Questions and Answers on a Minibinder for a RimJ/RimL-Family Acetyltransferase

The target is a protein N-acetyltransferase of the RimJ/RimL family from Jannaschia helgolandensis; the sequence shown may be one domain of it. Enzymes of this kind move an acetyl group from acetyl-CoA onto a protein. The structures here are computed, and so is the direction of every binding change; no measurement has confirmed either.

Target sequence: MTLSGPVVSLRSITPGDAAFVHGLRSDPVLARHLHPVTGGIEGQVRWLKKAEIRGYYVIAGPTGDCGLLRLSNLCDAGFTWGSWLLHPAMKPRRAALESALMVYRIGFDLLGLPKATFDVRRANTAALAFHDRFGATRIGATETDILYRLTASDWNRAAPGLLAAQERIAV

Starting binder: MKKFFFIFFFFNPKLRKIFEELYKKYPGDLRAFLDALISALLDNARELESEAKTPSQKRFLREFRRAFLEYMREN

Folding the sequences together gives this model.
């Protein structure tokens, strides 16, 4: 059983996912906004054994696994998410929206946390546009990143319409 | 895993049956169990998204949050 939207689902990463993770993260076009990977598939297996406990998810679509995300820094003050990759050839059109909605349902609706914070590379214009349209607030910047926040209040305002539209389309 | 069981056992008996079914389905696989449990909780929370939440539902969510945050931090 998995966390599911109408089109994609999330499942916790296991060491068995190492080849998929390595393939996505070592693709120079897909992963150009992430840290370079080292250590090959064996290095990914070792890392995933540790990280399997700590909030990494595969995004699974109707034709196969199509992406990754990480949920992190969970505490009373909030949570972070990112390391978000979607394979353009494998992802269904709604993969970004549905995976983001599932992340926020976990952090806000289930865990009751007050905010999400995350950074996005300045060069990742598609992700910037997505988060701006979703209603996240730009709260800062570095030379390489834009810093975002989505509060529980922001989520509570936006979520009913987005979740209802998602469910109507799926039915 | 035992910690999550006690939360369901004492605070939300209506969800206890779901917990027990998932526990049997995912023996020894805490991550798969938690994925399925989170999914079940979100489905019920969404369907019960009403203005009148009971005190026992609030206690349950608080205790689940505490246990889940602790699990994510320590493991």
């Amino acid at each position: 059983m998995t966390l599911s939207g109408p089109v994609v689902s999330l499942r916790s990463i296991t060491p068995g996912d190492a080849a998929f993770v390595h393939g996505l993260r070592s693709d120079p076009v897909l992963a150009r906004h992430l840290h370079p990977v080292t250590g090959g598939i064996e290095g990914q297996v070792r890392w995933l054994k540790k990280a399997e406990i700590r909030g990494y998810y595969v995004i699974a679509g109707p034709t196969g696994d199509c992406g990754l995300l990480r949920l992190s820094n969970l505490c009373d003050a909030g949570f972070t998410w990112g390391s978000w990759l979607l394979h353009p050839a494998m992802k269904p059109r709604r993969a970004a929206l549905e995976s983001a909605l599932m992340v926020y349902r976990i952090g806000f609706d289930l865990l009751g946390l007050p905010k999400a914070t995350f950074d996005v590379r300045r060069a990742n214009t598609a992700a910037l546009a997505f988060h701006d349209r979703f209603g996240a607030t730009r709260i800062g910047a570095t030379e390489t990143d834009i810093l975002y926040r989505l509060t529980a209040s922001d989520w509570n305002r936006a979520a009913p319409g987005l979740l209802a539209a998602q469910e109507r389309i799926a039915v | 895993m035992k910690k999550f069981f006690f939360i369901f056992f004492f605070f939300n008996p209506k969800l206890r049956k779901i917990f027990e079914e998932l526990y049997k389905k995912y023996p020894g696989d805490l991550r798969a169990f938690l994925d399925a449990l989170i999914s079940a909780l979100l489905d019920n929370a969404r369907e019960l998204e009403s203005e009148a939440k009971t005190p026992s539902q609030k206690r349950f969510l608080r205790e689940f949050r505490r246990a889940f945050l602790e699990y994510m931090r320590e493991n």

The starting design is a small helical protein that is modelled to sit on the target with its third and fourth helices. On helix 3, binder I38, L41 and L42 rest against a greasy patch formed by target L3, I106 and L110, while the side chains of D35 and S39 hydrogen-bond to the target's first strand and nearby loop. On helix 4, F64, F68 and L69 cover target L110, L111, L74 and C75, and R65 forms a salt bridge with target D76. Each variant below is compared with the parent sequence, meaning the best design so far.

1. Problem: The swaps are A36→L, L42→I and M72→K. In the parent sequence A36 only grazes target M1, L42 packs on R105 and L110 and bonds to R105 through its backbone, and M72 lies against R54 and G55. Could you be kind and say whether the binder now attaches to the target better than before? Solution: No, it is predicted to attach far less well, and the parent sequence stays. The model gives no placement firm enough to read new contacts from. Lysine at 72 may put a positive charge near R54, but the three swaps cannot be told apart.

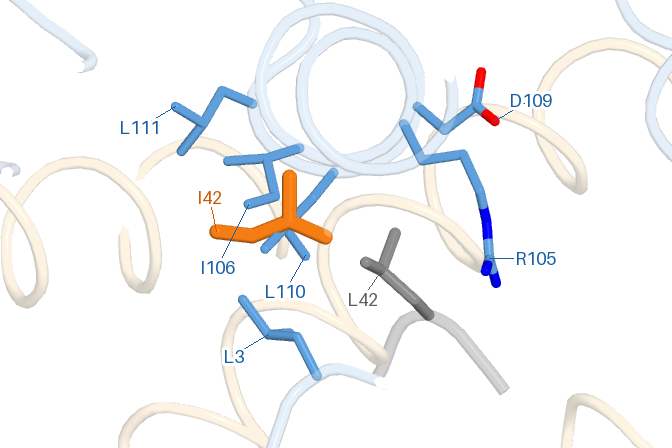
Close-up of L42→I laid onto the earlier pose, old side chain gray, new one orange, and target residues including R105, I106 and L110 blue. Only one of the repeated predictions is pictured each time, with dashes for its possible hydrogen bonds; a bond that most other predictions lack is treated as absent in the text.

2. Problem: Two helix 3 residues change, R31→M and S39→T. R31 packs on target S12 and E52; S39 packs on L3, and its side chain hydrogen-bonds to the backbone of T2. Is this binder improved by the pair? Solution: It appears not; predicted binding worsens greatly, and neither swap is kept. No trustworthy placement emerges, so the new contacts are unknown. Methionine lacks the positive charge that arginine holds near E52, which may contribute, though the threonine could matter too.

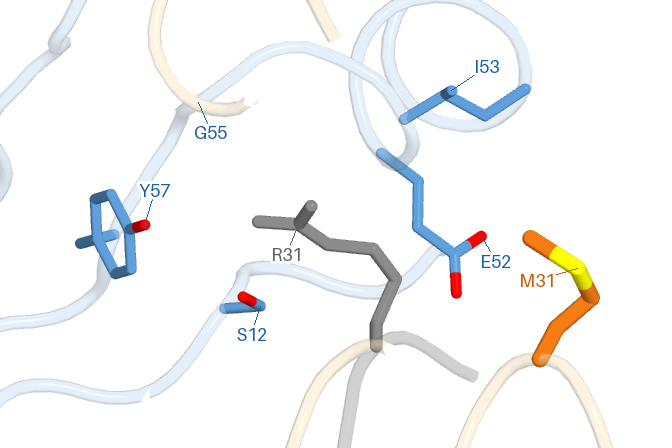
Close-up of R31→M laid onto the earlier pose, with target S12, E52, I53, G55 and Y57.

3. Problem: Near the end of helix 4, R73 has no steady contact with the target. The swap is R73→K, one positive side chain for another. Is the R73→K variant a stronger binder? Solution: Yes, it is predicted to be stronger, and K73 joins the parent sequence. The lysine now lightly touches target L74. That is a small change, and it does not fully explain the gain.

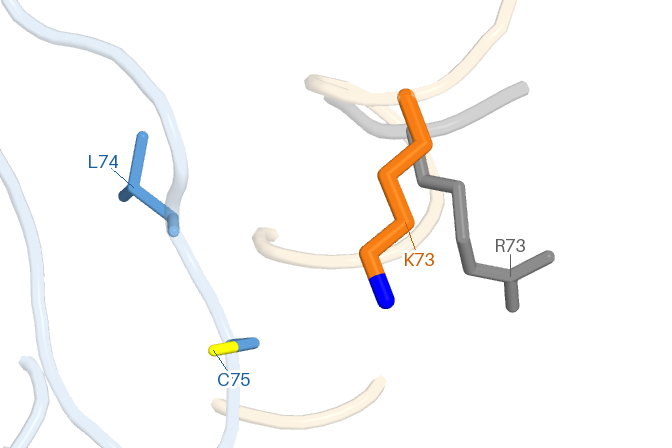
Close-up of R73→K with target L74 and C75.

4. Problem: I38, in the middle of helix 3, packs on target L3, I106 and L110. The swap I38→L keeps the side chain greasy and about the same size, but branches it differently. Is the I38→L variant worth pursuing for binding? Solution: No, it is predicted to bind far worse, so isoleucine stays. The variant has no reliable modelled placement. As both residues are equally greasy, side-chain shape is the likelier cause.

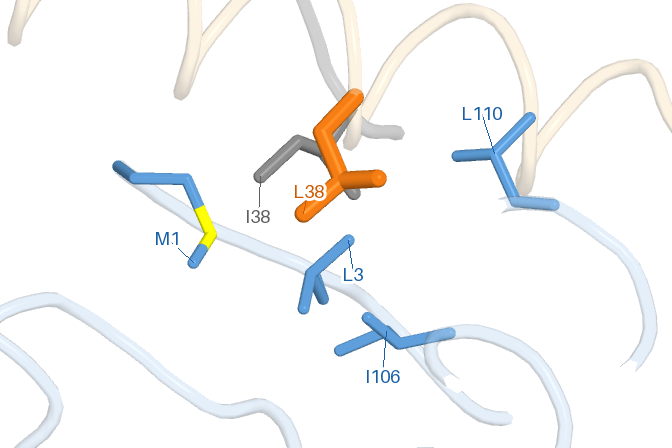
Close-up of I38→L with target M1, L3, I106 and L110.

5. Problem: L42 packs on target R105 and L110, and its backbone hydrogen-bonds to R105. The swap L42→Y puts a large aromatic ring there. Could you be kind and say whether the binder attaches better than before? Solution: Yes, it is predicted to attach better, and Y42 is carried forward. The binder shifts on the target. Y42 packs on L3, M102, R105 and I106 and keeps its backbone bond. I38 now meets M1, and the R65 side chain bonds to the backbone of D109 and L110, while R31 loses S12 and I13 and D35 loses R11. The broad ring probably covers more of the greasy patch than leucine could.

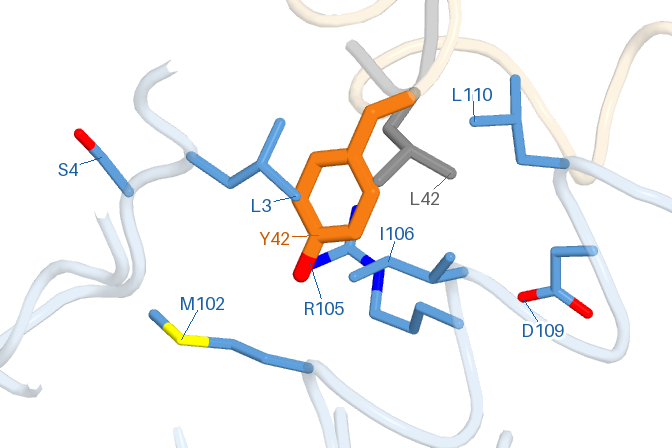
Close-up of L42→Y with target L3, S4, M102, R105, I106, D109 and L110.

6. Problem: Two helix 4 residues change, R66→N and L69→V. R66 forms a salt bridge with target D76, and L69 packs on L74, C75 and L113. Is this binder improved by the pair? Solution: It appears not; predicted binding is far worse, and both swaps are dropped. N66 finds no steady partner, and V69 reaches only L74. Y71 gains contact with R54, and F68 moves from L110 to L111. A lost charge pair and a shorter side chain fit the result, but their shares are unknown.

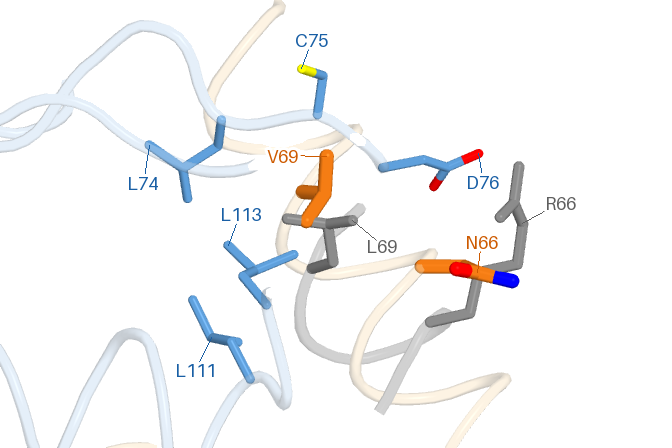
Close-up of L69→V and R66→N with target L74, C75, D76, L111 and L113.

7. Problem: G28 sits in the loop before helix 3 and has no steady contact with the target. The swap is G28→D. Is the G28→D variant a stronger binder? Solution: No, it is predicted to be a far weaker binder, so glycine remains. D28 touches nothing on the target either. Elsewhere, R65 gives up its bonds to the backbone of D109 and L110 and pairs with D76, while R31 comes near R54 and E49 near D109, each facing a like charge. Those clashes of charge may be part of the cost.

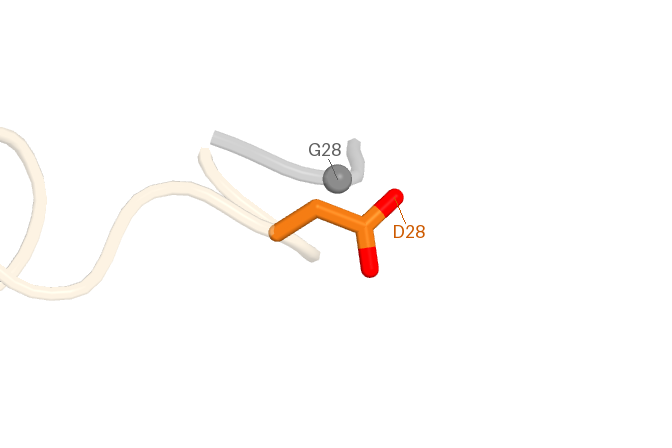
Close-up of G28→D, the old binder laid onto the new pose, with no target residue close enough to be drawn.

8. Problem: S56, at the start of helix 4, also has no steady contact with the target. The swap S56→E adds a negative charge. Is the S56→E variant worth pursuing for binding? Solution: No, it is predicted to bind far worse, and serine stays. E56 makes no steady contact, yet the binder shifts: Y42 trades I106 for L110, F64 packs on L111, and R65 pairs with D76 in place of its bonds to the backbone of D109 and L110. Why a swap away from the target should cost so much is not clear from these contacts.

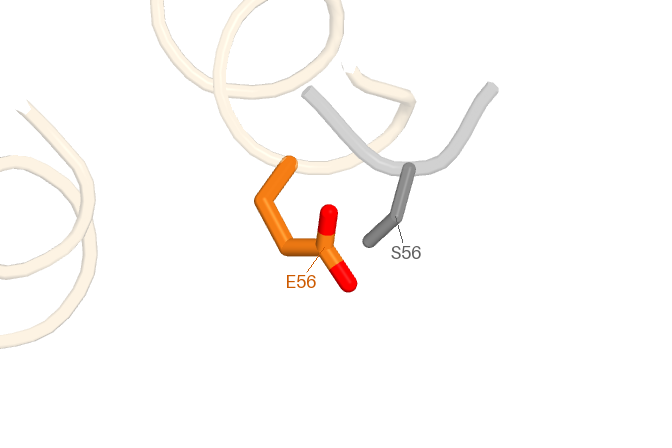
Close-up of S56→E, the old binder laid onto the new pose, with no target residue close enough to be drawn.

9. Problem: R46, on helix 3, packs on target D109 and forms a salt bridge with it. The swap R46→K keeps the positive charge. Could you be kind and say whether the binder attaches better than before? Solution: No, it is predicted to attach less well, and arginine is retained. K46 has no steady contact, so the salt bridge is gone. R65 also loses its bonds to the backbone of D109 and L110. A positive charge alone seems not to be enough here; arginine's larger, flatter end may hold D109 better.

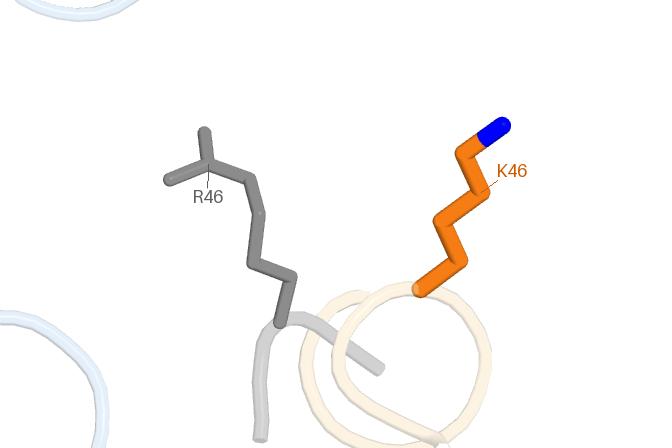
Close-up of R46→K, the old binder laid onto the new pose, with no target residue close enough to be drawn.

10. Problem: The swaps are I38→D and F68→W. In the parent sequence I38 packs on target M1, and F68 packs on L110. Is this binder improved by the pair? Solution: It appears not; predicted binding is far worse, and the parent sequence is unchanged. The model cannot settle on a placement. A charged aspartate suits a greasy contact poorly, which may explain some of the loss, but the bulkier tryptophan was not tried alone.

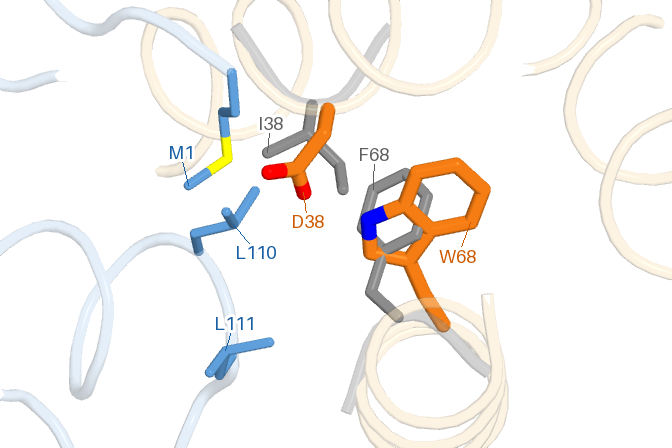
Close-up of I38→D and F68→W laid onto the earlier pose, with target M1, L110 and L111.

11. Problem: I38→L returns, now in a parent sequence that carries Y42 and in which I38 packs on target M1. Is the I38→L variant a stronger binder in this setting? Solution: No, it is again predicted to be far weaker, and isoleucine stays. L38 packs on L110 instead of M1. The binder shifts, Y42 and F64 pick up L110 and L111, and R65 loses its bonds to the backbone of D109 and L110. Once more, shape rather than greasiness is the likely difference.

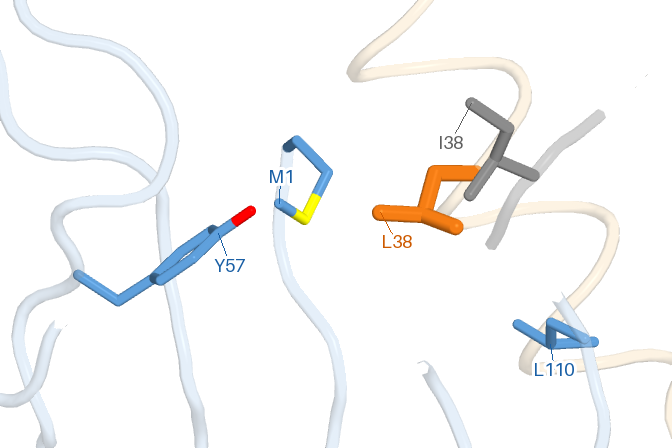
Close-up of I38→L with target M1, Y57 and L110.

12. Problem: E74, near the end of helix 4, hydrogen-bonds to target R54 through its backbone. The swap E74→R reverses the side chain's charge. Is the E74→R variant worth pursuing for binding? Solution: No, it is predicted to bind far worse, and glutamate is kept. No dependable placement is available. A second positive charge beside R54 would be expected to repel it.

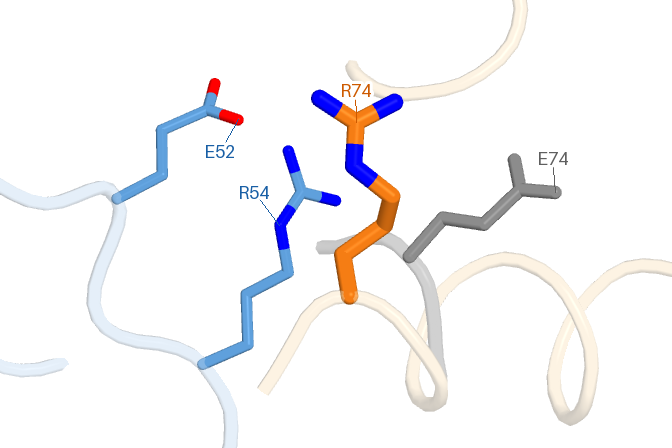
Close-up of E74→R with target E52 and R54.

13. Problem: L69 packs on target L74, C75 and L113. The swap L69→I changes where the side chain branches, not how greasy it is. Could you be kind and say whether the binder attaches better than before? Solution: No, it is predicted to attach less well, and leucine stays. I69 keeps L74 but loses C75 and L113. R65 also drops its bond to the backbone of D109. The branch close to the helix probably leaves isoleucine with less reach.

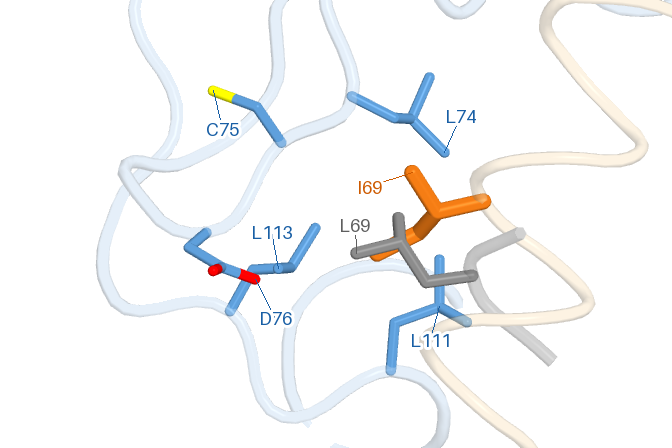
Close-up of L69→I with target L74, C75, D76, L111 and L113.

14. Problem: Three swaps come together: L34→M, F68→L and L69→M. L34 has no steady contact, F68 packs on target L110, and L69 packs on L74, C75 and L113. Is this binder improved by them? Solution: It appears so; binding is predicted to be better, and all three enter the parent sequence. M69 keeps every contact of the old leucine, L68 reaches L111 as well as L110, and M34 still touches nothing. Flexible, greasy side chains seem to suit this surface, though no single swap can be credited.

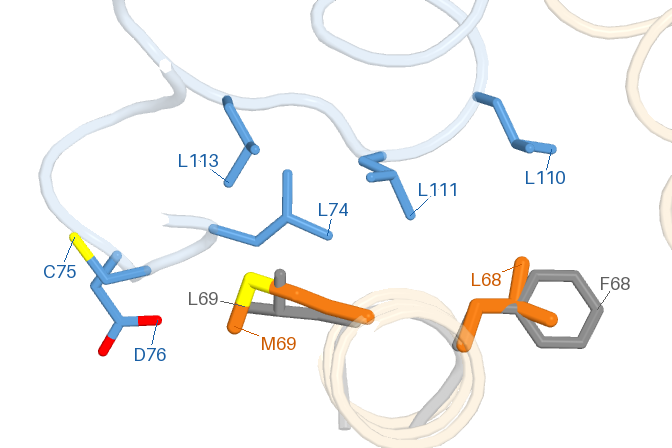
Close-up of L69→M and F68→L with target L74, C75, D76, L110, L111 and L113.

15. Problem: The swaps are L41→R and L68→F. L41 only brushes target L110, while L68 packs on L110 and L111. Is the L41→R + L68→F variant a stronger binder? Solution: No, it is predicted to be a far weaker binder, and both leucines stay. R41 packs on L110, F68 loses L111, and Y42 loses M102. Setting a charged arginine against a greasy leucine may be costly, but the pair leaves this unproven.

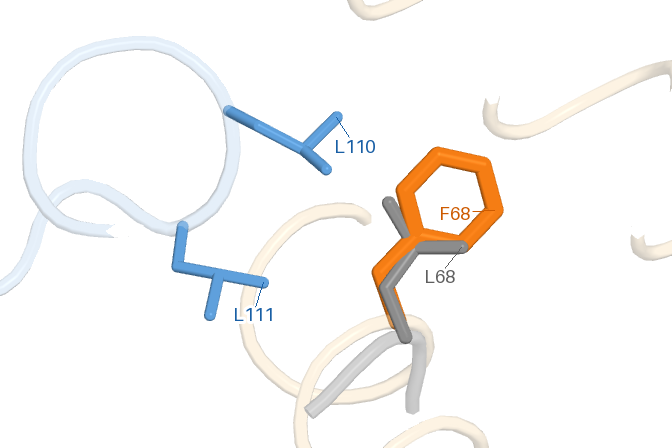
Close-up of L68→F with target L110 and L111.

16. Problem: Two helix 3 residues shrink, S39→A and L41→A. S39 lightly touches target T2 and L3, and L41 lightly touches L110. Is the S39→A + L41→A variant worth pursuing for binding? Solution: Yes, it is predicted to bind better, and both alanines are carried forward. Each keeps the light contacts of the residue it replaces. Y42, however, loses M102 and its backbone bond to R105, so the contacts do not explain the gain.

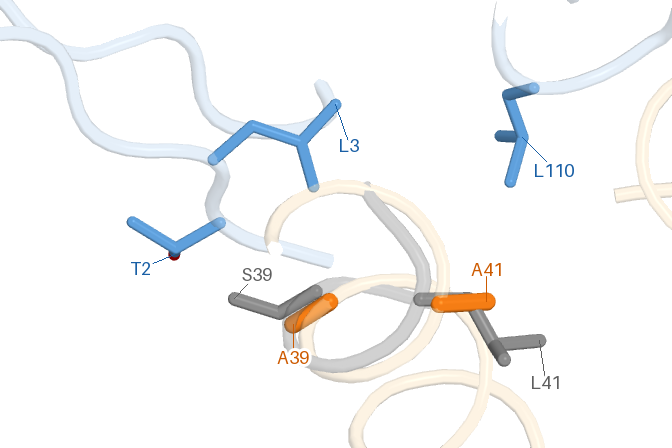
Close-up of S39→A and L41→A with target T2, L3 and L110.

17. Problem: The swaps are D35→S, M69→F and M72→I. D35 packs on target M1, and its side chain hydrogen-bonds to the M1 backbone; M69 packs on L74, C75 and L113; M72 packs on L111. Could you be kind and say whether the binder attaches better than before? Solution: No, it is predicted to attach far less well, and none is kept. The placement is too uncertain to show new contacts. Stiff phenylalanine may fit less easily than flexible methionine, but any of the three could be responsible.

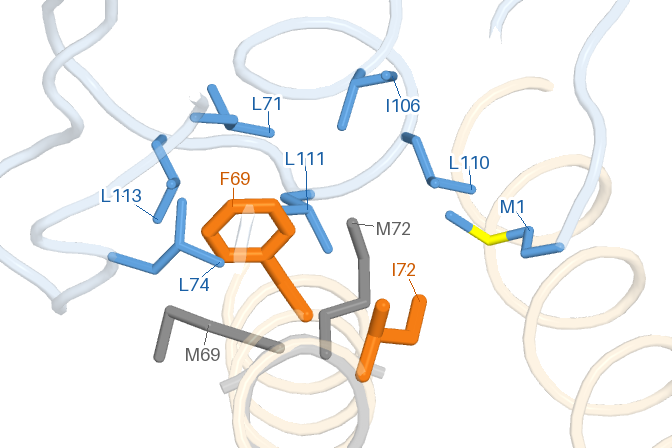
Close-up of M69→F and M72→I laid onto the earlier pose, with target residues including M1, L74, L111 and L113.

18. Problem: The swaps are F5→I and I7→K on helix 1 and L48→I on helix 3. None of the three old residues has a steady contact with the target. Is this binder improved by them? Solution: It appears not; predicted binding is about the same, and the parent sequence is kept. The new residues touch nothing on the target either, which fits the flat result. The D35 side chain does lose its bond to the M1 backbone.

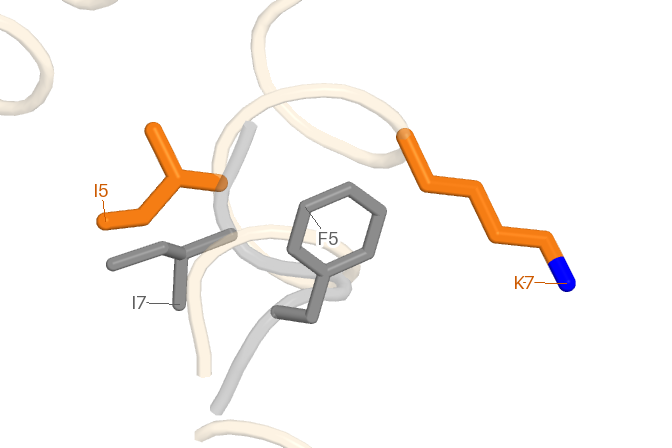
Close-up of F5→I and I7→K, the old binder laid onto the new pose, with no target residue close enough to be drawn.

The best design is therefore the parent sequence left by the S39→A + L41→A variant. It is predicted to bind far better than the start, from which it differs by L34→M, S39→A, L41→A, L42→Y, F68→L, L69→M and R73→K.

Final binder: MKKFFFIFFFFNPKLRKIFEELYKKYPGDLRAFMDALIAAAYDNARELESEAKTPSQKRFLREFRRALMEYMKEN

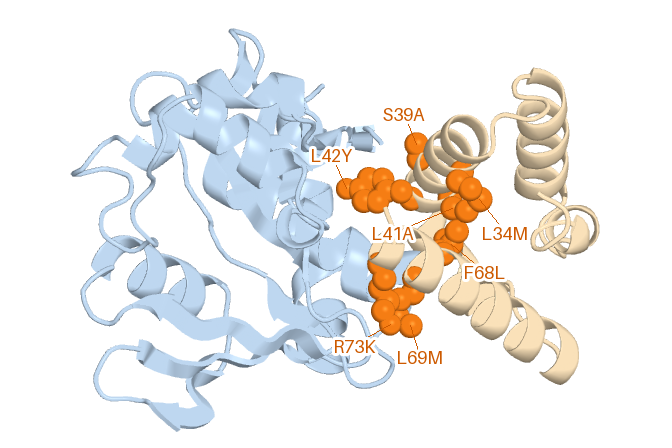
The whole final complex, target pale blue and binder pale orange, with the side chains that differ from the start as orange spheres.

What does this target want from a binder? The predictions favor two helices that bring greasy side chains to its greasy patches and well-placed charges to the edges. At position 42, a large aromatic tyrosine is favored over leucine against L3, R105 and I106. At 38, isoleucine is favored; leucine fails badly in both settings, and aspartate fails in company. At 69, long and unbranched or late-branching side chains suit L74, C75 and L113: leucine and methionine serve, isoleucine alone is worse, and valine and phenylalanine appear only in failed combinations. Leucine at 68 belongs to the best design, though its own share is untested.

Among the charges, arginine at 46 is favored over lysine for holding D109. Arginine at 66 pairs with D76, and its loss was tested only alongside another swap. R65, never changed, bonds to the backbone of D109 and L110. Glutamate at 74 faces R54, and a positive charge there is best avoided. D35 holds M1, but its replacement was never tried alone. Lysine at 73 is modestly supported by its light touch on L74.

Small alanines at 39 and 41 are accepted as a pair. Finally, distance from the target is no guarantee of safety: an added acid at 28 or 56 is predicted to be very costly, while the joint changes at 5, 7 and 48 make little difference.